Side chains at the interface of a minibinder and a PerC family regulator

The surface our binder covers is built mostly from helices, with exposed phenylalanines and leucines lying among charged side chains, many of them arginines and lysines. It belongs to a PerC family transcriptional regulator from Gammaproteobacteria. The binder is a helical miniprotein of 70 residues.

Here is the target: MSLMKTLEMFIADNPGLTSREIADAFSNFSIDSVQRTVCRLHDFNFTTRELVGSHYRYFAVNASAGCGQPTQRIDTGASDLIKNAKALQEKGLYRRAASLWFEAFQCSDLLTERERCLKERQRCLRQAKSTAKPEGQWFLAGQFNGGH

And here is the starting binder: SPLLRELRRIAERLVDANPLSNAAIREIMYRLFEIVDRRVESEKEADRILDELSDIFVDVMIEKMRRLSQ

Here is the predicted structure of the unmutated complex.
């Protein structure tokens, strides 16, 4: 139905392509439209990317891969993300902590843990806003690492 | 912002009508993102709106999770 949903599924099935290689697979759409949509998917964490040589290559995000899907209990990938999010919070790196809380939410299988992760994300973003400087909030390093 | 208020109401309806699976959450976000993409031409402004929308969407999900826990 939507180009965004189609591209996310295509990237999941065909990881490691550049936005131009992805656009070449969708000749029914303009190259610009596909490339713009791939960038928007990345900008909002629907995909990830790596810089390989001079071009970004795109990969699926774990949301549907289910870091919280492995028959693990509460002490899995979500547990490590929560530990790291708390450590970043203690350092006052609230935007980076919020990113990890959201990743933990996506990995978690337990409704109460998922709710907690979202609440902690929102708390971190409130703290970031109350302590943020008016400038210098934008970060250009190739991948969002959180914490700006 | 009138657009963000409209997007919040749409998000509330979609979240209420769907399970809280990662797949359903992504589909709801894609619907909201398509509205922004159609209505906002500036990529920078769209990024700003989607940041705020992400926060609003999370608040809406928290409210649904609270109702499910009662």
């Amino acid at each position: 139905m939507s180009l965004m949903k189609t591209l996310e599924m295509f990237i999941a099935d065909n990881p490691g392509l550049t936005s131009r290689e992805i656009a070449d697979a969708f000749s029914n759409f303009s190259i610009d439209s596909v490339q713009r949509t791939v960038c928007r998917l990345h900008d909002f964490n629907f995909t990830t990317r790596e810089l390989v040589g001079s071009h970004y290559r795109y990969f699926a995000v774990n949301a549907s891969a289910g870091c919280g899907q492995p028959t693990q209990r509460i002490d899995t990938g979500a547990s490590d993300l929560i530990k790291n999010a708390k450590a970043l919070q203690e350092k006052g790196l609230y935007r980076r902590a919020a990113s990890l809380w959201f990743e933990a939410f996506q990995c978690s299988d337990l409704l109460t843990e998922r709710e907690r992760c979202l609440k902690e994300r929102q708390r971190c973003l409130r703290q970031a806003k109350s302590t943020a400087k008016p400038e210098g909030q934008w970060f250009l390093a190739g991948q969002f690492n959180g914490g700006h | 912002s009138p657009l963000l208020r409209e997007l919040r109401r749409i998000a509330e309806r979609l979240v209420d009508a769907n399970p809280l699976s990662n797949a359903a959450i992504r589909e709801i976000m894609y619907r909201l993102f398509e509205i922004v993409d159609r209505r906002v031409e500036s990529e920078k402004e769209a990024d700003r709106i989607l940041d705020e929308l992400s926060d609003i969407f999370v608040d809406v999900m928290i409210e649904k999770m609270r109702r499910l826990s009662q």

All the structures and binding effects we discuss come from computer prediction, and none from an experiment at the bench.

The binder's second helix lies against target Met4, Lys5, Glu8, Phe44 and Phe46, while its third helix covers the target from Phe105 to Gln122. Each design makes one substitution in the best binder so far, which we call the reference.

We begin with A46R, in the third helix, where the binder's alanine has no steady contact with the target. This design is predicted to bind far more tightly than the start. The arginine hydrogen-bonds to target Ser33, and other binder residues join in: Asp37 meets target Ser2 and the backbone of Leu3, and Glu43 meets target Phe29. The longer side chain may help settle this whole end of the binder. A46R is carried forward.

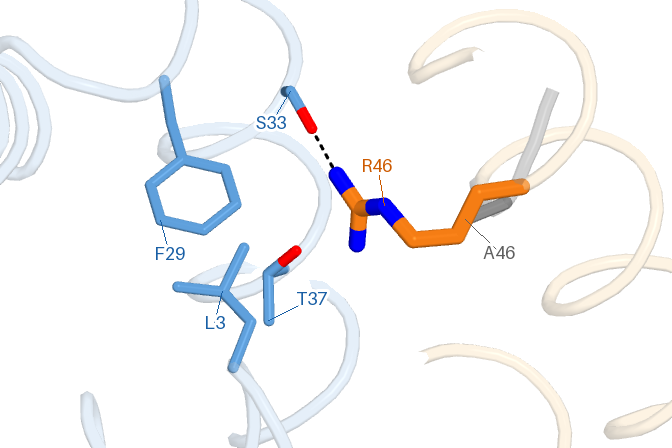
A46R near target Leu3, Phe29, Ser33 and Thr37, with the old binder laid onto the new pose, the old side chain gray, the new one orange and target residues blue. Here and below, any dashes link polar atoms that lie close in one sampled model; the text follows the consensus of the predictions, so the two can differ.

Farther along that helix, M65L replaces a methionine resting against target Phe105, Leu111, Arg114, Glu115 and Leu118. Predicted affinity rises. The leucine keeps Phe105, Arg114 and Glu115, and elsewhere binder Asp47 gains a salt bridge to target Arg40. Although it touches less, leucine is less flexible than methionine and may cost less to hold in place. This becomes the reference.

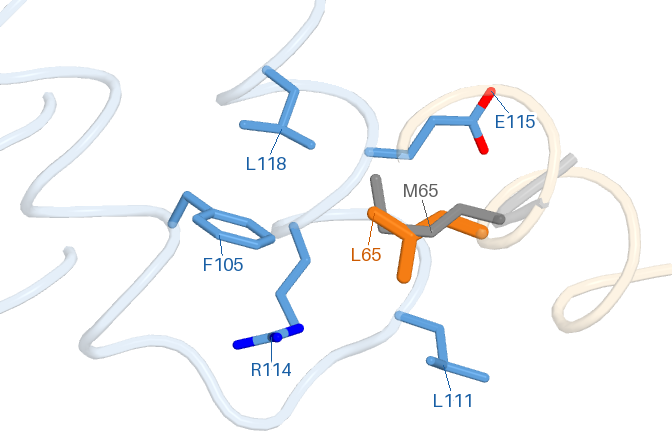
M65L among target Phe105, Leu111, Arg114, Glu115 and Leu118.

In the second helix, E34Q removes the charge from a glutamate that only grazes target Met1 and Ser2. Predicted binding is essentially unchanged, so the reference stands. The glutamine finds no steady partner, suggesting that the charge here matters little.

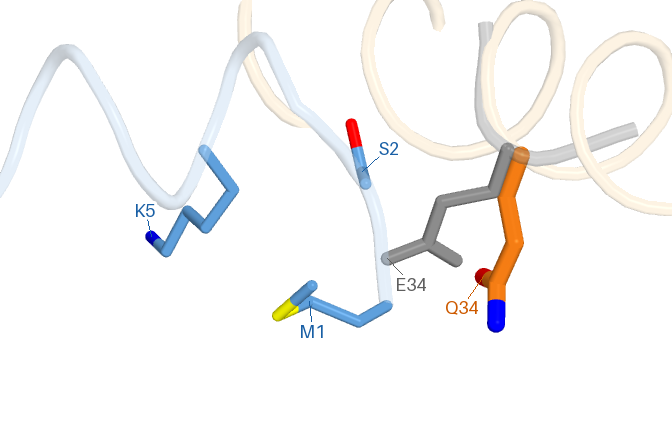
E34Q beside target Met1, Ser2 and Lys5.

E43W puts tryptophan in the third helix, where the glutamate hydrogen-bonds to the side chain and backbone of target Ser30. By the score it is a tie, and we keep glutamate. The ring lies against target Phe29 and Ser30, so packing may be making up for the lost hydrogen bonds.

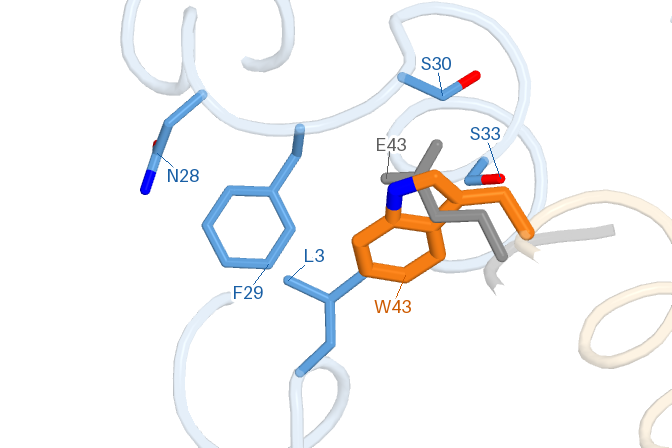
E43W with target Leu3, Asn28, Phe29, Ser30 and Ser33.

Now consider S54E, midway along the third helix, where a small serine sits against target Phe44. The substitution is computed to be unfavorable. The glutamate still touches Phe44 and even forms a salt bridge with target Arg121, but it also approaches target Asp43. That repulsion, with the cost of placing a charge against an aromatic ring, probably outweighs the new bridge. Serine stays.

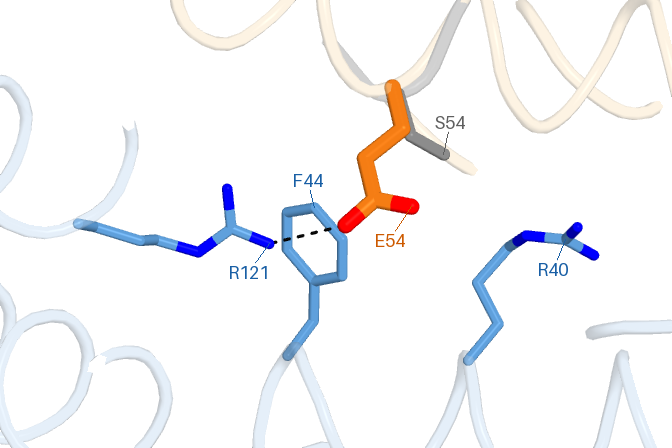
S54E near target Arg40, Phe44 and Arg121.

With E43Q, the glutamate bonded to target Ser30 becomes its neutral amide. Predicted affinity holds level, and the substitution is set aside. Glutamine keeps the bond to the Ser30 backbone, touches target Phe29 and hydrogen-bonds to target Ser33. These partners are uncharged, which may be why a neutral side chain serves equally well.

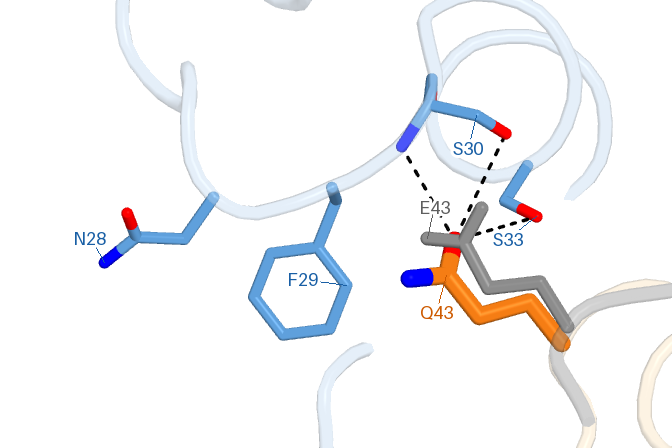
E43Q alongside target Asn28, Phe29, Ser30 and Ser33.

E34Y brings an aromatic ring to the position that brushes target Met1 and Ser2. The design is neither superior nor inferior by the score, leaving the reference in place. Tyrosine makes no lasting contact, so its extra surface apparently goes unused.

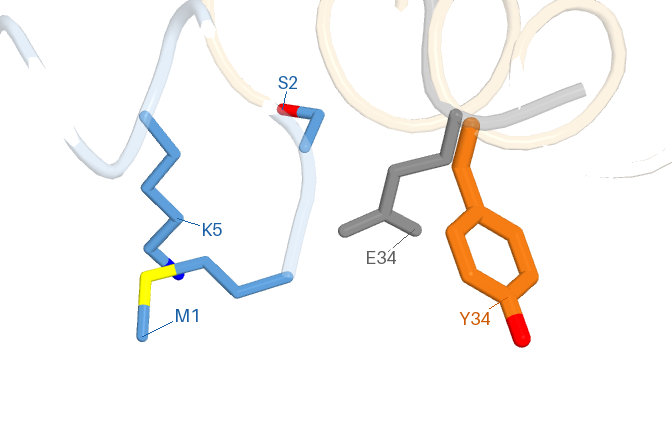
E34Y near target Met1, Ser2 and Lys5.

Near the binder's C terminus, L68I reshapes a leucine that leans on target Leu111. The predicted effect is neutral, and leucine is retained. Isoleucine leans on the same residue, and this contact seems indifferent to where the side chain branches. Binder Asp55 and Asp59 gain hydrogen bonds to target Gln122, without a net benefit.

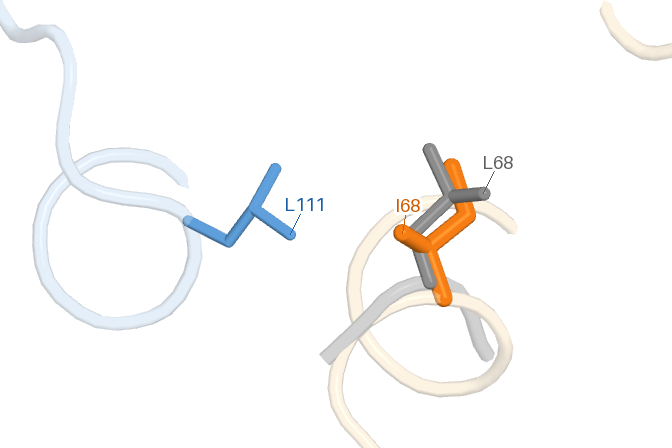
L68I next to target Leu111.

F33A cuts a second-helix phenylalanine down to a methyl group, removing a ring that lies against target Met4 and Arg40. This is predicted to stabilize the complex. The alanine only skims target Ser2 and Met4, but binder Tyr30 now reaches target Leu41, binder Phe57 reaches target Phe44, and binder Glu34 bonds to the backbone of target Met1. There are losses too, including the bridge from binder Asp47 to target Arg40. Perhaps the bulky ring keeps its neighbors from seating well. F33A joins the reference.

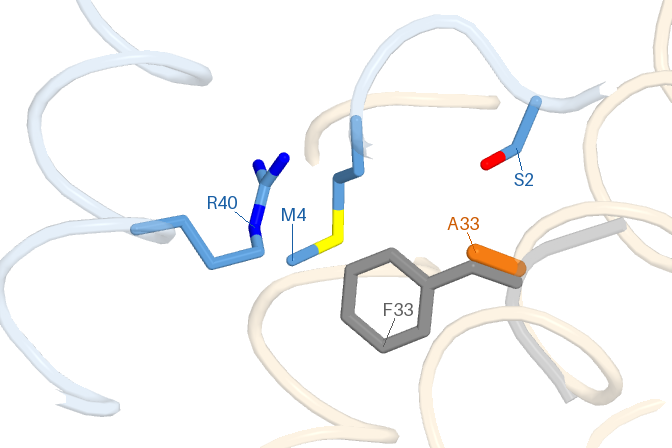
F33A with target Ser2, Met4 and Arg40.

R46Y revisits the binder's arginine, which in the current reference makes only glancing contact with target Phe29 and Ser33. Predicted affinity falls, so arginine remains. The tyrosine brushes target Leu3, Met4, Thr37 and Arg40 without settling on any, and binder Val58 loses its contact with target Leu118. A rigid ring may suit this spot less than a flexible polar chain, though such faint contacts explain little.

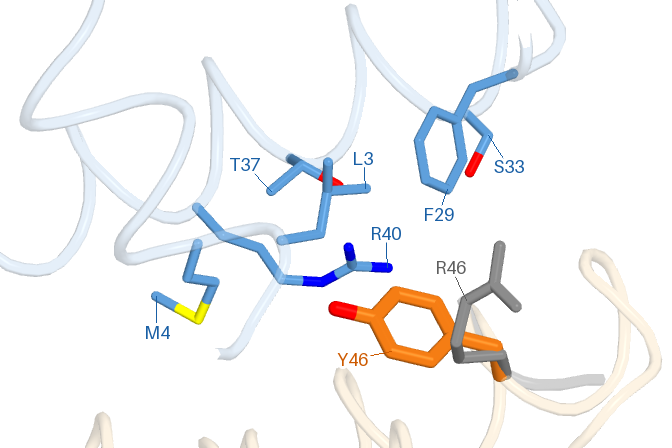
R46Y among target Leu3, Met4, Phe29, Ser33, Thr37 and Arg40.

Nearby, R48E reverses the charge of a binder arginine that just reaches target Arg36. Computed binding hardly moves, and the reference is kept. We might expect a salt bridge, but the glutamate has no steady contact with the target. It probably lies too far out to pair.

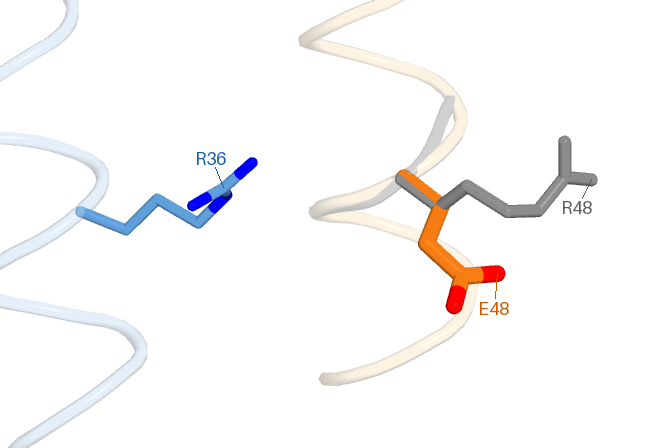
R48E and target Arg36.

E43F replaces the glutamate that now touches target Phe29 as well as bonding to Ser30. This design comes out even by the score and is not adopted. Phenylalanine keeps the Phe29 contact and gives up the hydrogen bonds. Acid, amide and aromatic rings thus all fare alike at binder position 43, which suggests that those bonds add little on balance.

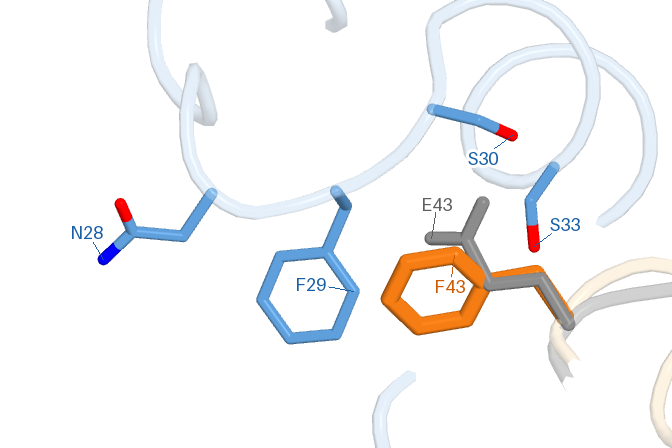
E43F beside target Asn28, Phe29, Ser30 and Ser33.

In the second helix, D37E lengthens an aspartate that sits against target Ser2 and hydrogen-bonds to the backbone of Leu3. We see no real change in predicted affinity, and aspartate stays. Glutamate makes the same contacts, so there appears to be room for the extra methylene.

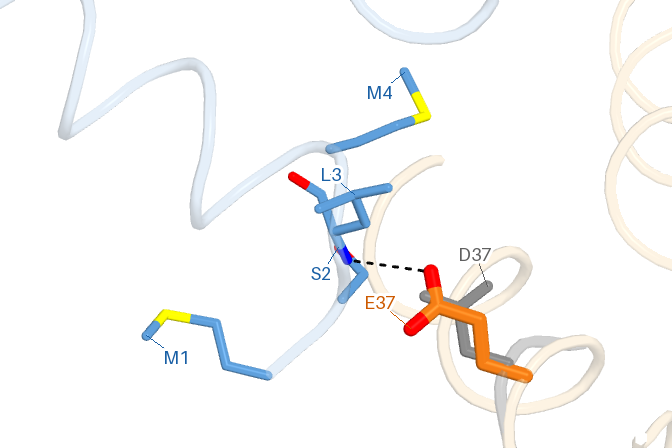
D37E by target Met1, Ser2, Leu3 and Met4.

Earlier in that helix, R26F replaces an arginine that lies along target Phe46 and Glu8 and forms a salt bridge with the latter. The design is predicted to bind more weakly. Phenylalanine keeps the contact with Phe46 but offers the acid no partner, and the lost bridge is the likely cause. We keep arginine.

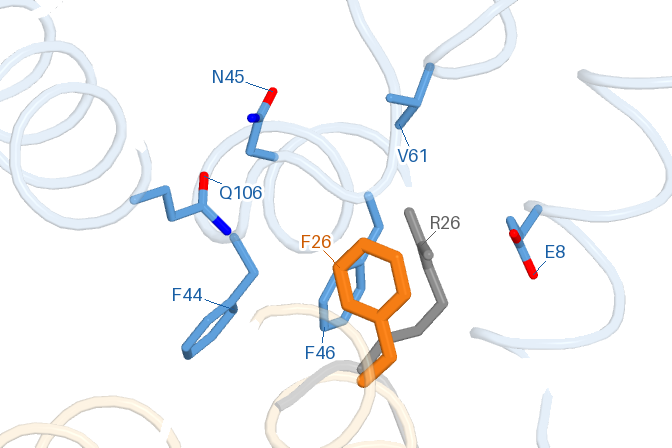
R26F with target Glu8, Phe44, Asn45, Phe46, Val61 and Gln106.

E34W places tryptophan where the binder's glutamate now hydrogen-bonds to the backbone of target Met1. Predicted affinity stays about where it is, and the reference keeps its glutamate. The ring rests against Met1 in place of that bond. Since glutamine and tyrosine make no difference here either, this position by the target's N terminus probably contributes little.

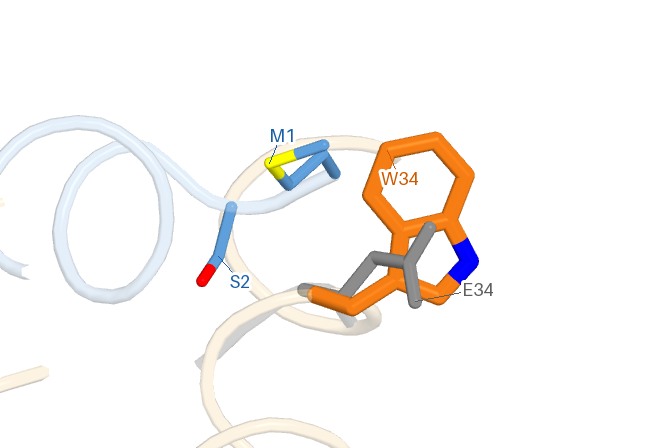
E34W next to target Met1 and Ser2.

In the third helix, L65R puts arginine in place of the leucine that lies against target Phe105, Arg114 and Glu115. It is predicted to destabilize the complex greatly. The arginine touches target Leu111 and Arg114, loses Phe105 and makes no salt bridge with Glu115. Binder Leu68 also leaves target Leu111, and binder Asn22 loses its hydrogen bond to target Gln106. Repulsion from Arg114 and the loss of hydrophobic packing probably act together. Leucine is retained.

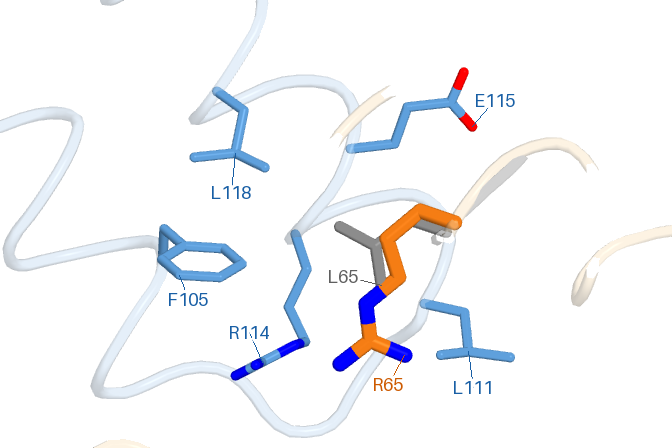
L65R among target Phe105, Leu111, Arg114, Glu115 and Leu118.

The best design of the series combines F33A, A46R and M65L. It is predicted to bind far more tightly than the start, and its interface is modelled with confidence.

Here is its sequence: SPLLRELRRIAERLVDANPLSNAAIREIMYRLAEIVDRRVESEKERDRILDELSDIFVDVMIEKLRRLSQ

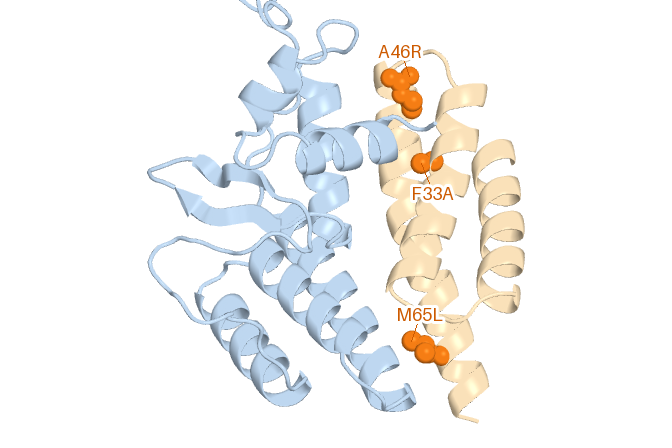
The whole final complex, with the target pale blue, the binder pale orange and the side chains that differ from the start as orange spheres.

So what does this target want from a binder? The predictions favor two helices that cover its hydrophobic patches and pair with the charges around them. From the binder's second helix, Ile25, Met29 and Tyr30 gather around target Phe46, the latter two also covering target Met4. From the third, binder Ser54, Phe57 and Val58 meet target Phe44, binder Val58 and Ile62 cover target Leu118, and binder Asp51 and Asp55 supply acids for target Arg36, Arg40 and Lys129. Apart from Ser54, these positions are never varied, so their importance is inferred from the modelled contacts alone.

Where we can compare side chains, the predictions favor leucine at binder position 65, against target Phe105, and an arginine at 26 to pair with target Glu8. They prefer a long, flexible arginine at 46 to either alanine or tyrosine, and small residues at 33 and 54. Binder positions 34, 37, 43, 48 and 68 tolerate the alternatives tried but gain nothing from them. The choices to avoid are the aromatic rings tried at 26, 33 and 46, a glutamate at 54 near target Asp43, and above all a positive charge at 65 beside target Arg114.